# Fitting an antibody to a mixed surface on an OTU domain

This site on an OTU domain-containing protein from Endopterygota poses a problem of mixed chemistry. An acidic, polar loop lies alongside hydrophobic side chains and positively charged arginines, so a binder must cover nonpolar surface without stranding charges or hydrogen-bonding groups.

Target sequence: MKREVLKIQGLLVPHHVVPIKGDGSCLFRALSFLIFNSQKQAPLVRRQIVQLVASDWHSFGILSHDANGDNYRSSADYLEEMSQPYCYGGYCELKAAARIYNYRFEVFRSGELYADAGNHGRAVRRLRFTRDLSCGHFDAYVPA

Starting antibody Fv: VH: QVQLVESGPGRVKPSQTLSLTCTVSGDSISSKNYGWNWIRQPAGKELEWIGRIYSDGSTRYNPSLKSRVTISVDRSKNEFSLTLNSVTAADTAVYFCGRSGKFDIFDYWGQGTLVTVSS VL: AIQMTQSPSTLSASVGDRVTITCRASQDIIKWVAWYQQKPGKAPKLLIYDASFLHSGVPTRFSGSGSGTEFTLTISSLQPDDFASYYCQQYVSQATFGRGTKVEIK

Computed interface predictions, not measured affinities, decide every outcome here, and the structures are computed too. Numbering is sequential along each chain. Antibody residues are marked heavy or light, and unmarked residues belong to the target. Each candidate is compared with the baseline, the best design so far.

## The Ile62 helix and the Asp70 loop

What happens to the starting design with light Tyr49Phe/Val92Thr?

Prediction: It is expected to bind worse. Light position 49, in the framework, trades contact with Leu133 for Arg109. In CDR-L3, light Thr92 loses valine's packing on Ile62 and its backbone hydrogen bond to Asn71. Either substitution could be responsible.

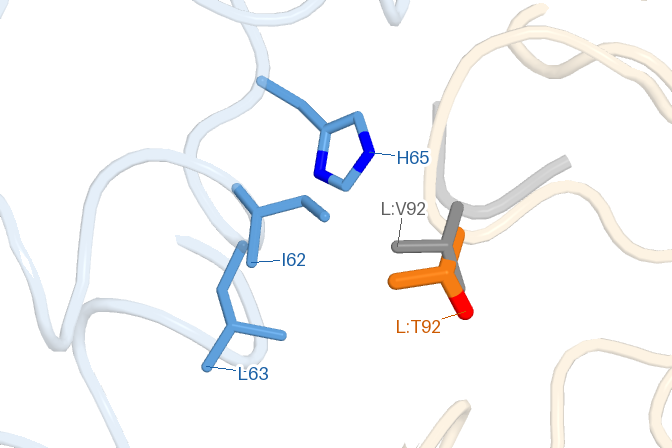
Light Val92Thr near target Ile62, Leu63 and His65, with the old side chain gray, the new one orange and target residues blue. Each close-up shows one of several predicted models, with close polar atoms joined by dashes; the text goes by what most predictions agree on, which may be fewer bonds.

How does heavy Ile105Trp with light Lys31Leu/Val92Tyr fare?

Prediction: This candidate is predicted to bind far worse, and no reliable complex emerges. The original residues rest against Leu133, Tyr114 and Ile62, respectively. The new rings may crowd the interface, but without a dependable structure that is conjecture.

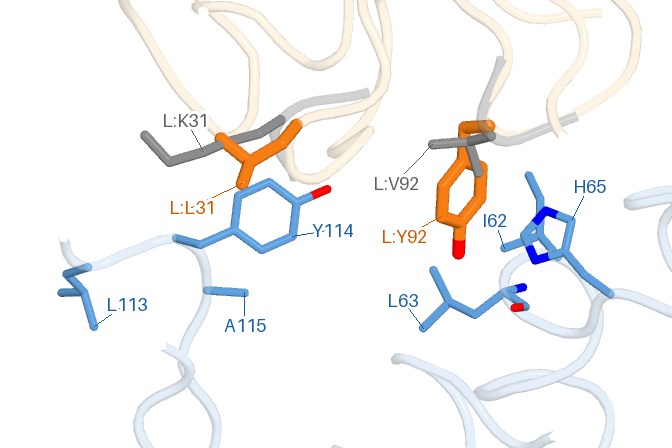
Light Val92Tyr/Lys31Leu overlaid on the baseline pose, near target Ile62, His65 and Tyr114.

What about heavy Tyr54Arg with light Ile30Phe/Val92Asp?

Prediction: Modelled binding is about the same, so the baseline stays. In CDR-H2, heavy Arg54 gives up tyrosine's contacts with Asp70 and hydrogen-bonds to the Asn68 backbone. Light Phe30 keeps target Tyr91 and reaches Ala115, while light Asp92 retains valine's contacts and adds a hydrogen bond to His65. Heavy Arg60 loses its salt bridge to Asp66, so gains and losses may cancel.

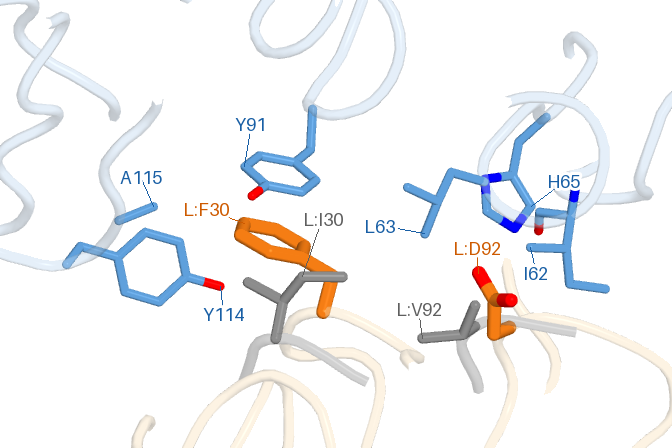
Light Val92Asp/Ile30Phe near target Ile62, His65, Tyr91 and Ala115.

What follows from heavy Arg52Tyr/Phe103Thr?

Prediction: Far worse binding is expected, with no trustworthy placement on the target. In the baseline, heavy Arg52 forms a salt bridge with Asp70, and heavy Phe103 in CDR-H3 lies against His65 and Gly69. Tyrosine lacks the charge and threonine the broad ring, so either loss could matter.

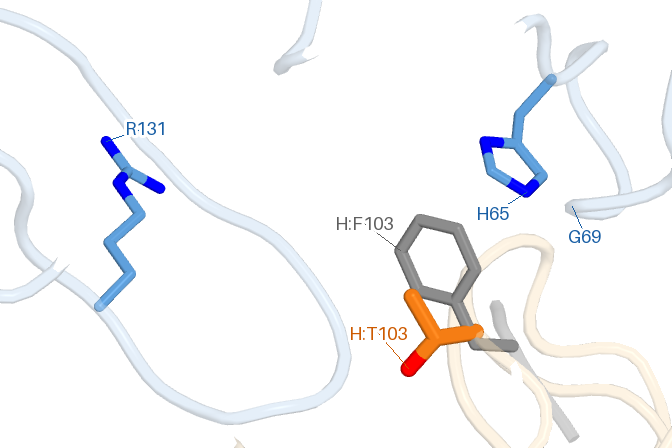
Heavy Phe103Thr near target His65, Gly69 and Arg131.

How does heavy Arg52Leu with light Ile30Thr/Ser93Ala compare?

Prediction: The candidate is predicted to bind worse. Light Thr30 still meets target Tyr91, and light Ala93 settles against Ile62, which serine only grazes. Heavy Leu52, however, makes no lasting contact, leaving the lost salt bridge to Asp70 as the likeliest cost.

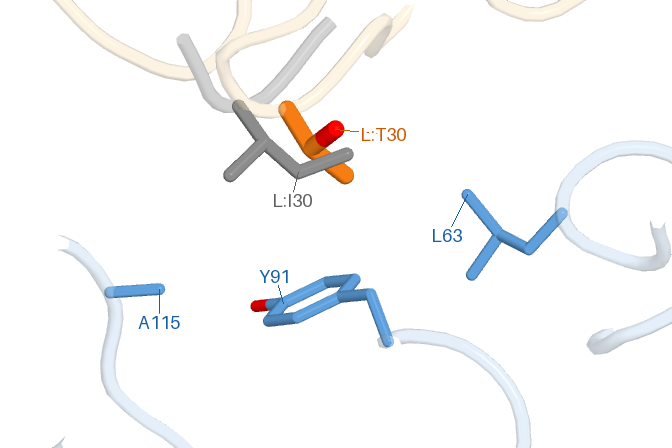
Light Ile30Thr near target Leu63, Tyr91 and Ala115.

What does heavy Arg52Ser/Thr59Val/Lys102Leu do?

Prediction: It should bind far worse, and its modelled position is uncertain. Originally, heavy Thr59 only brushes Arg73, while heavy Lys102 bonds backbone to backbone with Leu133. Removing positive charge near an acidic loop, including the partner of Asp70, plausibly does the damage.

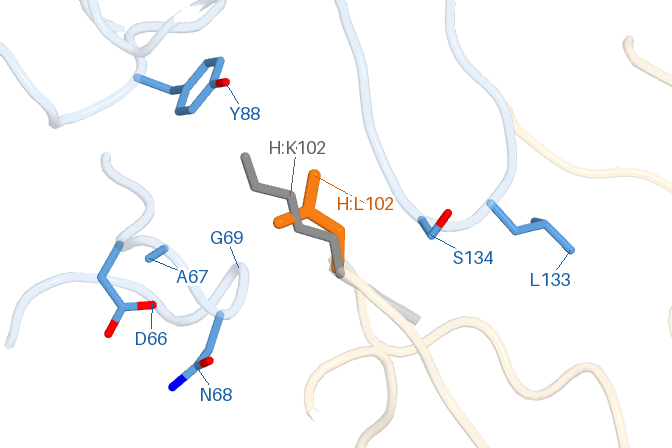
Heavy Lys102Leu overlaid on the baseline pose, near target Asp66, Ala67 and Leu133.

## The face around Arg109 and Tyr114

What is the effect of light Tyr49Glu/Tyr91Met?

Prediction: Binding is computed to be far worse. Light Glu49 leaves Leu133 for a salt bridge with Arg109, and light Met91, like the tyrosine, only skims His65 and Arg131. Light Trp32 also loses His65. The new charge pair apparently cannot make up for removing the aromatic rings.

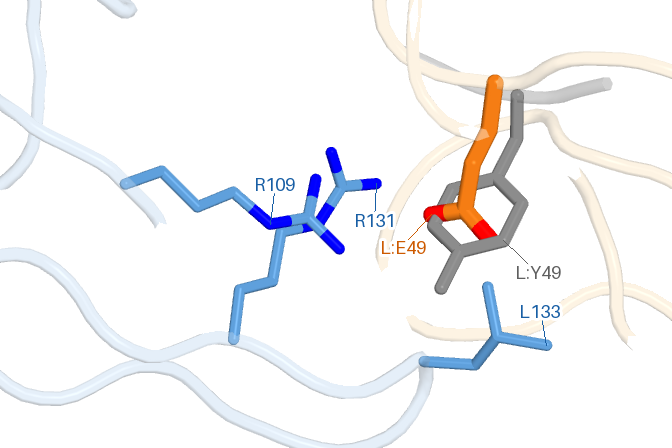
Light Tyr49Glu near target Arg109, Arg131 and Leu133.

Where does heavy Phe103His with light Ile30Lys/Asp50Gly lead?

Prediction: The result is predicted to bind far worse and yields no credible arrangement. Polar groups replace nonpolar ones that face His65, Gly69 and target Tyr91. Glycine also removes the CDR-L2 carboxylate that pairs with Arg109 and Arg131. These effects cannot be separated.

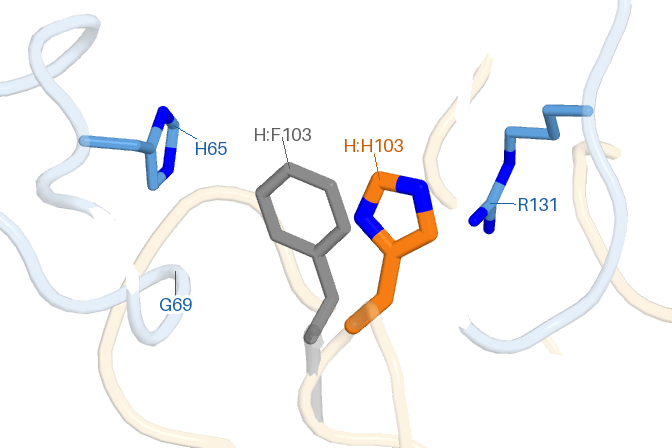
Heavy Phe103His overlaid on the baseline pose, near target His65, Gly69 and Arg131.

How about light Tyr49Leu/Asp50His/Ser93Gln?

Prediction: Modelled binding is far worse. Light Leu49 keeps Leu133, and light Gln93 gains packing on Ile62. Light His50 touches Ala115 and bonds to the Tyr114 backbone, but forfeits the salt bridges to Arg109 and Arg131. That may contribute, as may heavy Arg60 losing Asp66 and heavy Phe103 losing Gly69.

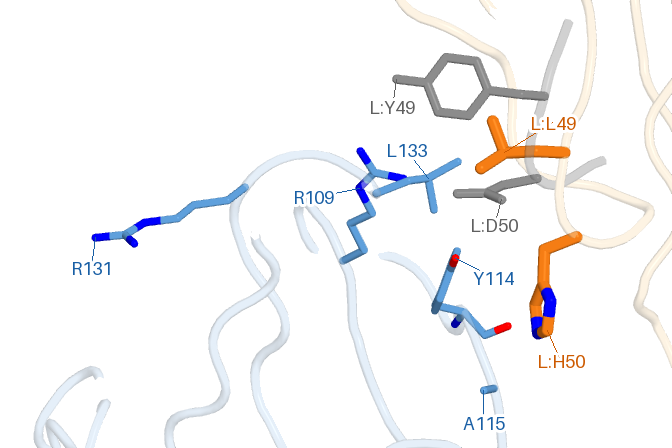
Light Asp50His/Tyr49Leu near target Arg109, Tyr114, Arg131 and Leu133.

## The backbone from His65 to Asn71

What does heavy Tyr54Arg with light Lys31Arg give?

Prediction: The candidate is predicted to bind better and becomes the baseline. Heavy Arg54 again exchanges Asp70 for the Asn68 backbone. In CDR-L1, light Arg31 keeps lysine's packing on Tyr114 and adds a hydrogen bond to its backbone. Heavy Lys102 now meets Ala67, Gly69 and Ser134, although light Asp50 loses Arg131. Arginine's long reach and hydrogen-bond donors probably suit exposed carbonyls, but neither substitution is tested alone.

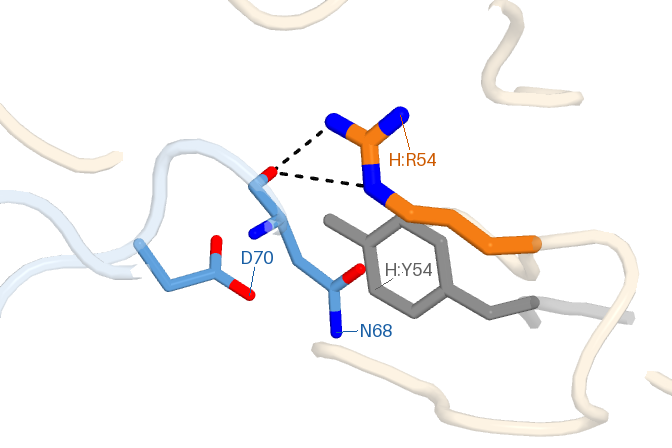
Heavy Tyr54Arg near target Asn68 and Asp70.

What happens on adding heavy Lys102Arg with light Val92Leu?

Prediction: Better binding is expected, and both substitutions carry forward. Heavy Arg102 keeps Ala67 and Ser134, leaves Gly69, and adds hydrogen bonds to the His65 and Asp66 backbone. Light Leu92 preserves valine's contacts and extends to Leu63. Each seems to reach something that the shorter side chain misses.

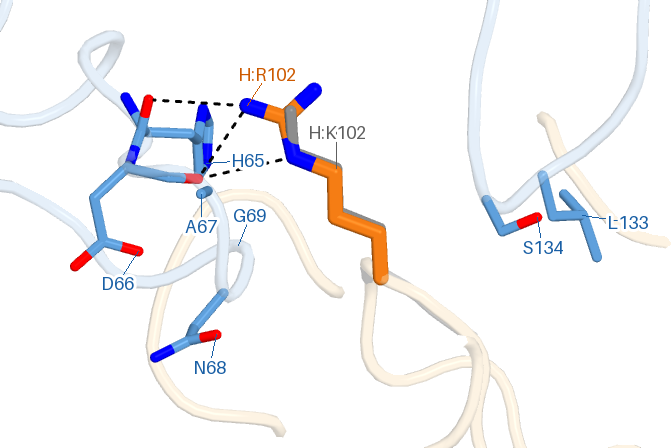
Heavy Lys102Arg near target His65, Asp66, Ala67 and Ser134.

How does heavy Ile29Val/Arg102Lys with light Leu92Ile perform?

Prediction: It is predicted to bind worse. Heavy position 29 has no persistent target contact either way. Heavy Lys102 loses arginine's bonds to the loop backbone, and light Ile92 loses Ile62 and Leu63. Since charge and hydrophobicity are largely conserved, shape and hydrogen-bond geometry probably explain the decline.

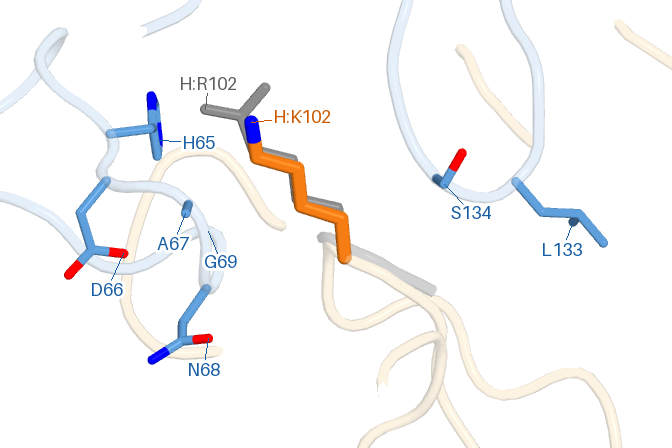
Heavy Arg102Lys near target His65, Asp66, Ala67 and Gly69.

What comes of heavy Phe103Ile with light Leu92Met?

Prediction: Computed binding is far worse. Heavy Ile103 abandons His65 and Gly69, only grazing Arg131 and Leu133. Light Met92 loses Ile62, Leu63 and the backbone bond to Asn71, while heavy Arg102 releases Asp66. A nonpolar side chain alone seems insufficient at one or both positions.

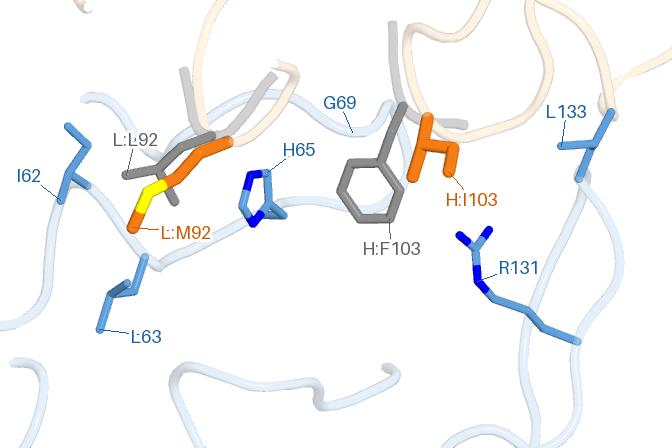
Light Leu92Met and heavy Phe103Ile near target Ile62, Leu63, His65 and Gly69.

## Around Asn68, Asp70 and Leu133

What does heavy Ser58Gln/Arg60Asn do?

Prediction: The candidate is expected to bind about equally well and is not kept. Heavy Gln58 hydrogen-bonds to Asn68, which serine scarcely reaches. Heavy Asn60 replaces the salt bridge to Asp70 with a hydrogen bond and removes a positive charge near Arg73. Weaker attraction may be offset by less repulsion and the new bond.

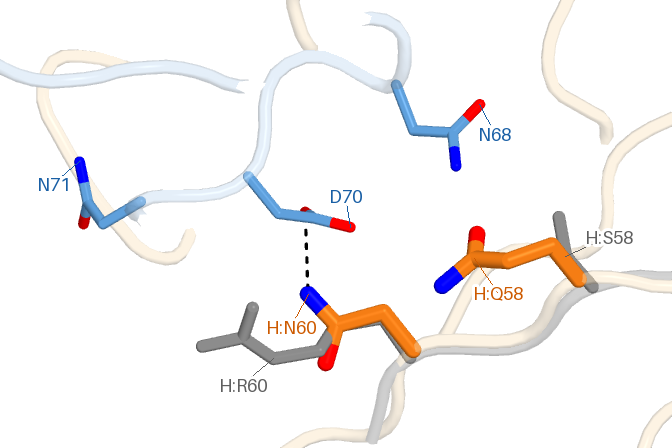
Heavy Arg60Asn/Ser58Gln near target Asn68, Asp70 and Asn71.

What results from heavy Arg102His with light Tyr49Thr/Leu92Ile?

Prediction: This combination is predicted to bind far worse. Heavy His102 bonds to the Ala67 backbone instead of His65 and Asp66. Light Thr49 loses tyrosine's hydrogen bond to Arg109 and packing on Leu133, and light Ile92 keeps Ile62 but misses Leu63. Light Arg31 and light Asp50 also lose their bonds to Tyr114, suggesting a widespread loosening.

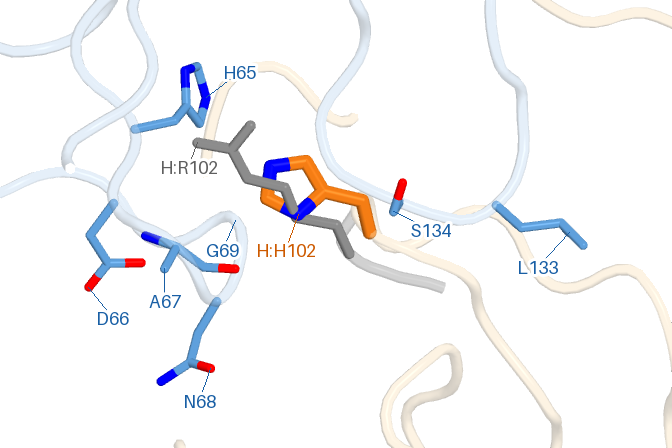
Heavy Arg102His near target His65, Asp66, Ala67 and Gly69.

How does heavy Asp104Leu with light Trp32Tyr/Tyr91Phe fare?

Prediction: It is predicted to bind better, and the substitutions are kept. Light Tyr32 contacts His65 and Leu133 where tryptophan contacts Tyr114. Light position 91 goes from brushing His65 to packing on Leu133, which heavy Phe103 and light Asp50 now also meet. Light Tyr49 loses Leu133, and light Asp50 loses its salt bridge to Arg109. Enclosing the leucine with rings plausibly outweighs these losses. Heavy position 104 has no sustained contact before or after, so contacts do not explain its role.

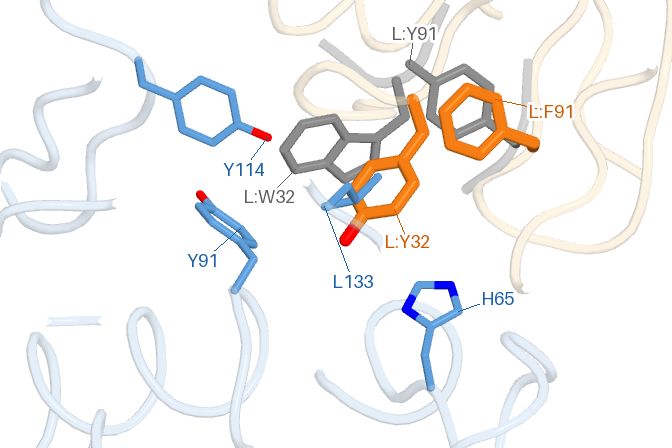
Light Trp32Tyr/Tyr91Phe near target His65, Tyr91, Tyr114 and Leu133.

## The whole interface

The best design carries heavy Tyr54Arg/Lys102Arg/Asp104Leu and light Lys31Arg/Trp32Tyr/Tyr91Phe/Val92Leu. Its interface is modelled with confidence, and it is predicted to bind far better than the start.

Final sequence: VH: QVQLVESGPGRVKPSQTLSLTCTVSGDSISSKNYGWNWIRQPAGKELEWIGRIRSDGSTRYNPSLKSRVTISVDRSKNEFSLTLNSVTAADTAVYFCGRSGRFLIFDYWGQGTLVTVSS VL: AIQMTQSPSTLSASVGDRVTITCRASQDIIRYVAWYQQKPGKAPKLLIYDASFLHSGVPTRFSGSGSGTEFTLTISSLQPDDFASYYCQQFLSQATFGRGTKVEIK

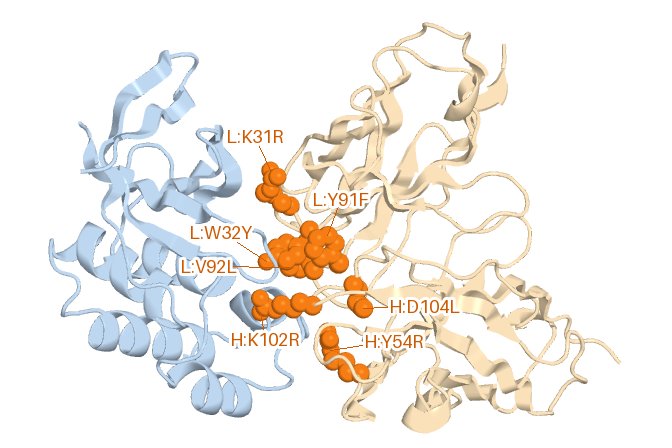
The final complex, with the target pale blue, the binder pale orange and side chains that differ from the start as orange spheres.

Because every candidate combines substitutions, preferences at single positions remain inferences. Along the acidic loop, the predictions favor arginine: at heavy 52 to pair with Asp70, and at heavy 54 and 102 to bond with the backbone. The charge at heavy 60 looks more negotiable. Beside Tyr114, they favor light Arg31 and light Asp50.

For packing, they favor aromatic rings at heavy 103 and light 32 and 91, around His65 and Leu133. At light 92 they favor leucine, which reaches Leu63 while its backbone bonds to His65 and Asn71.

They argue against replacing heavy Arg52, heavy Phe103, light Tyr49 or light Asp50, since every candidate that does so is predicted to bind worse. They also discourage trading a side chain's fit for a similar residue of different shape, or giving up aromatic packing for a new salt bridge.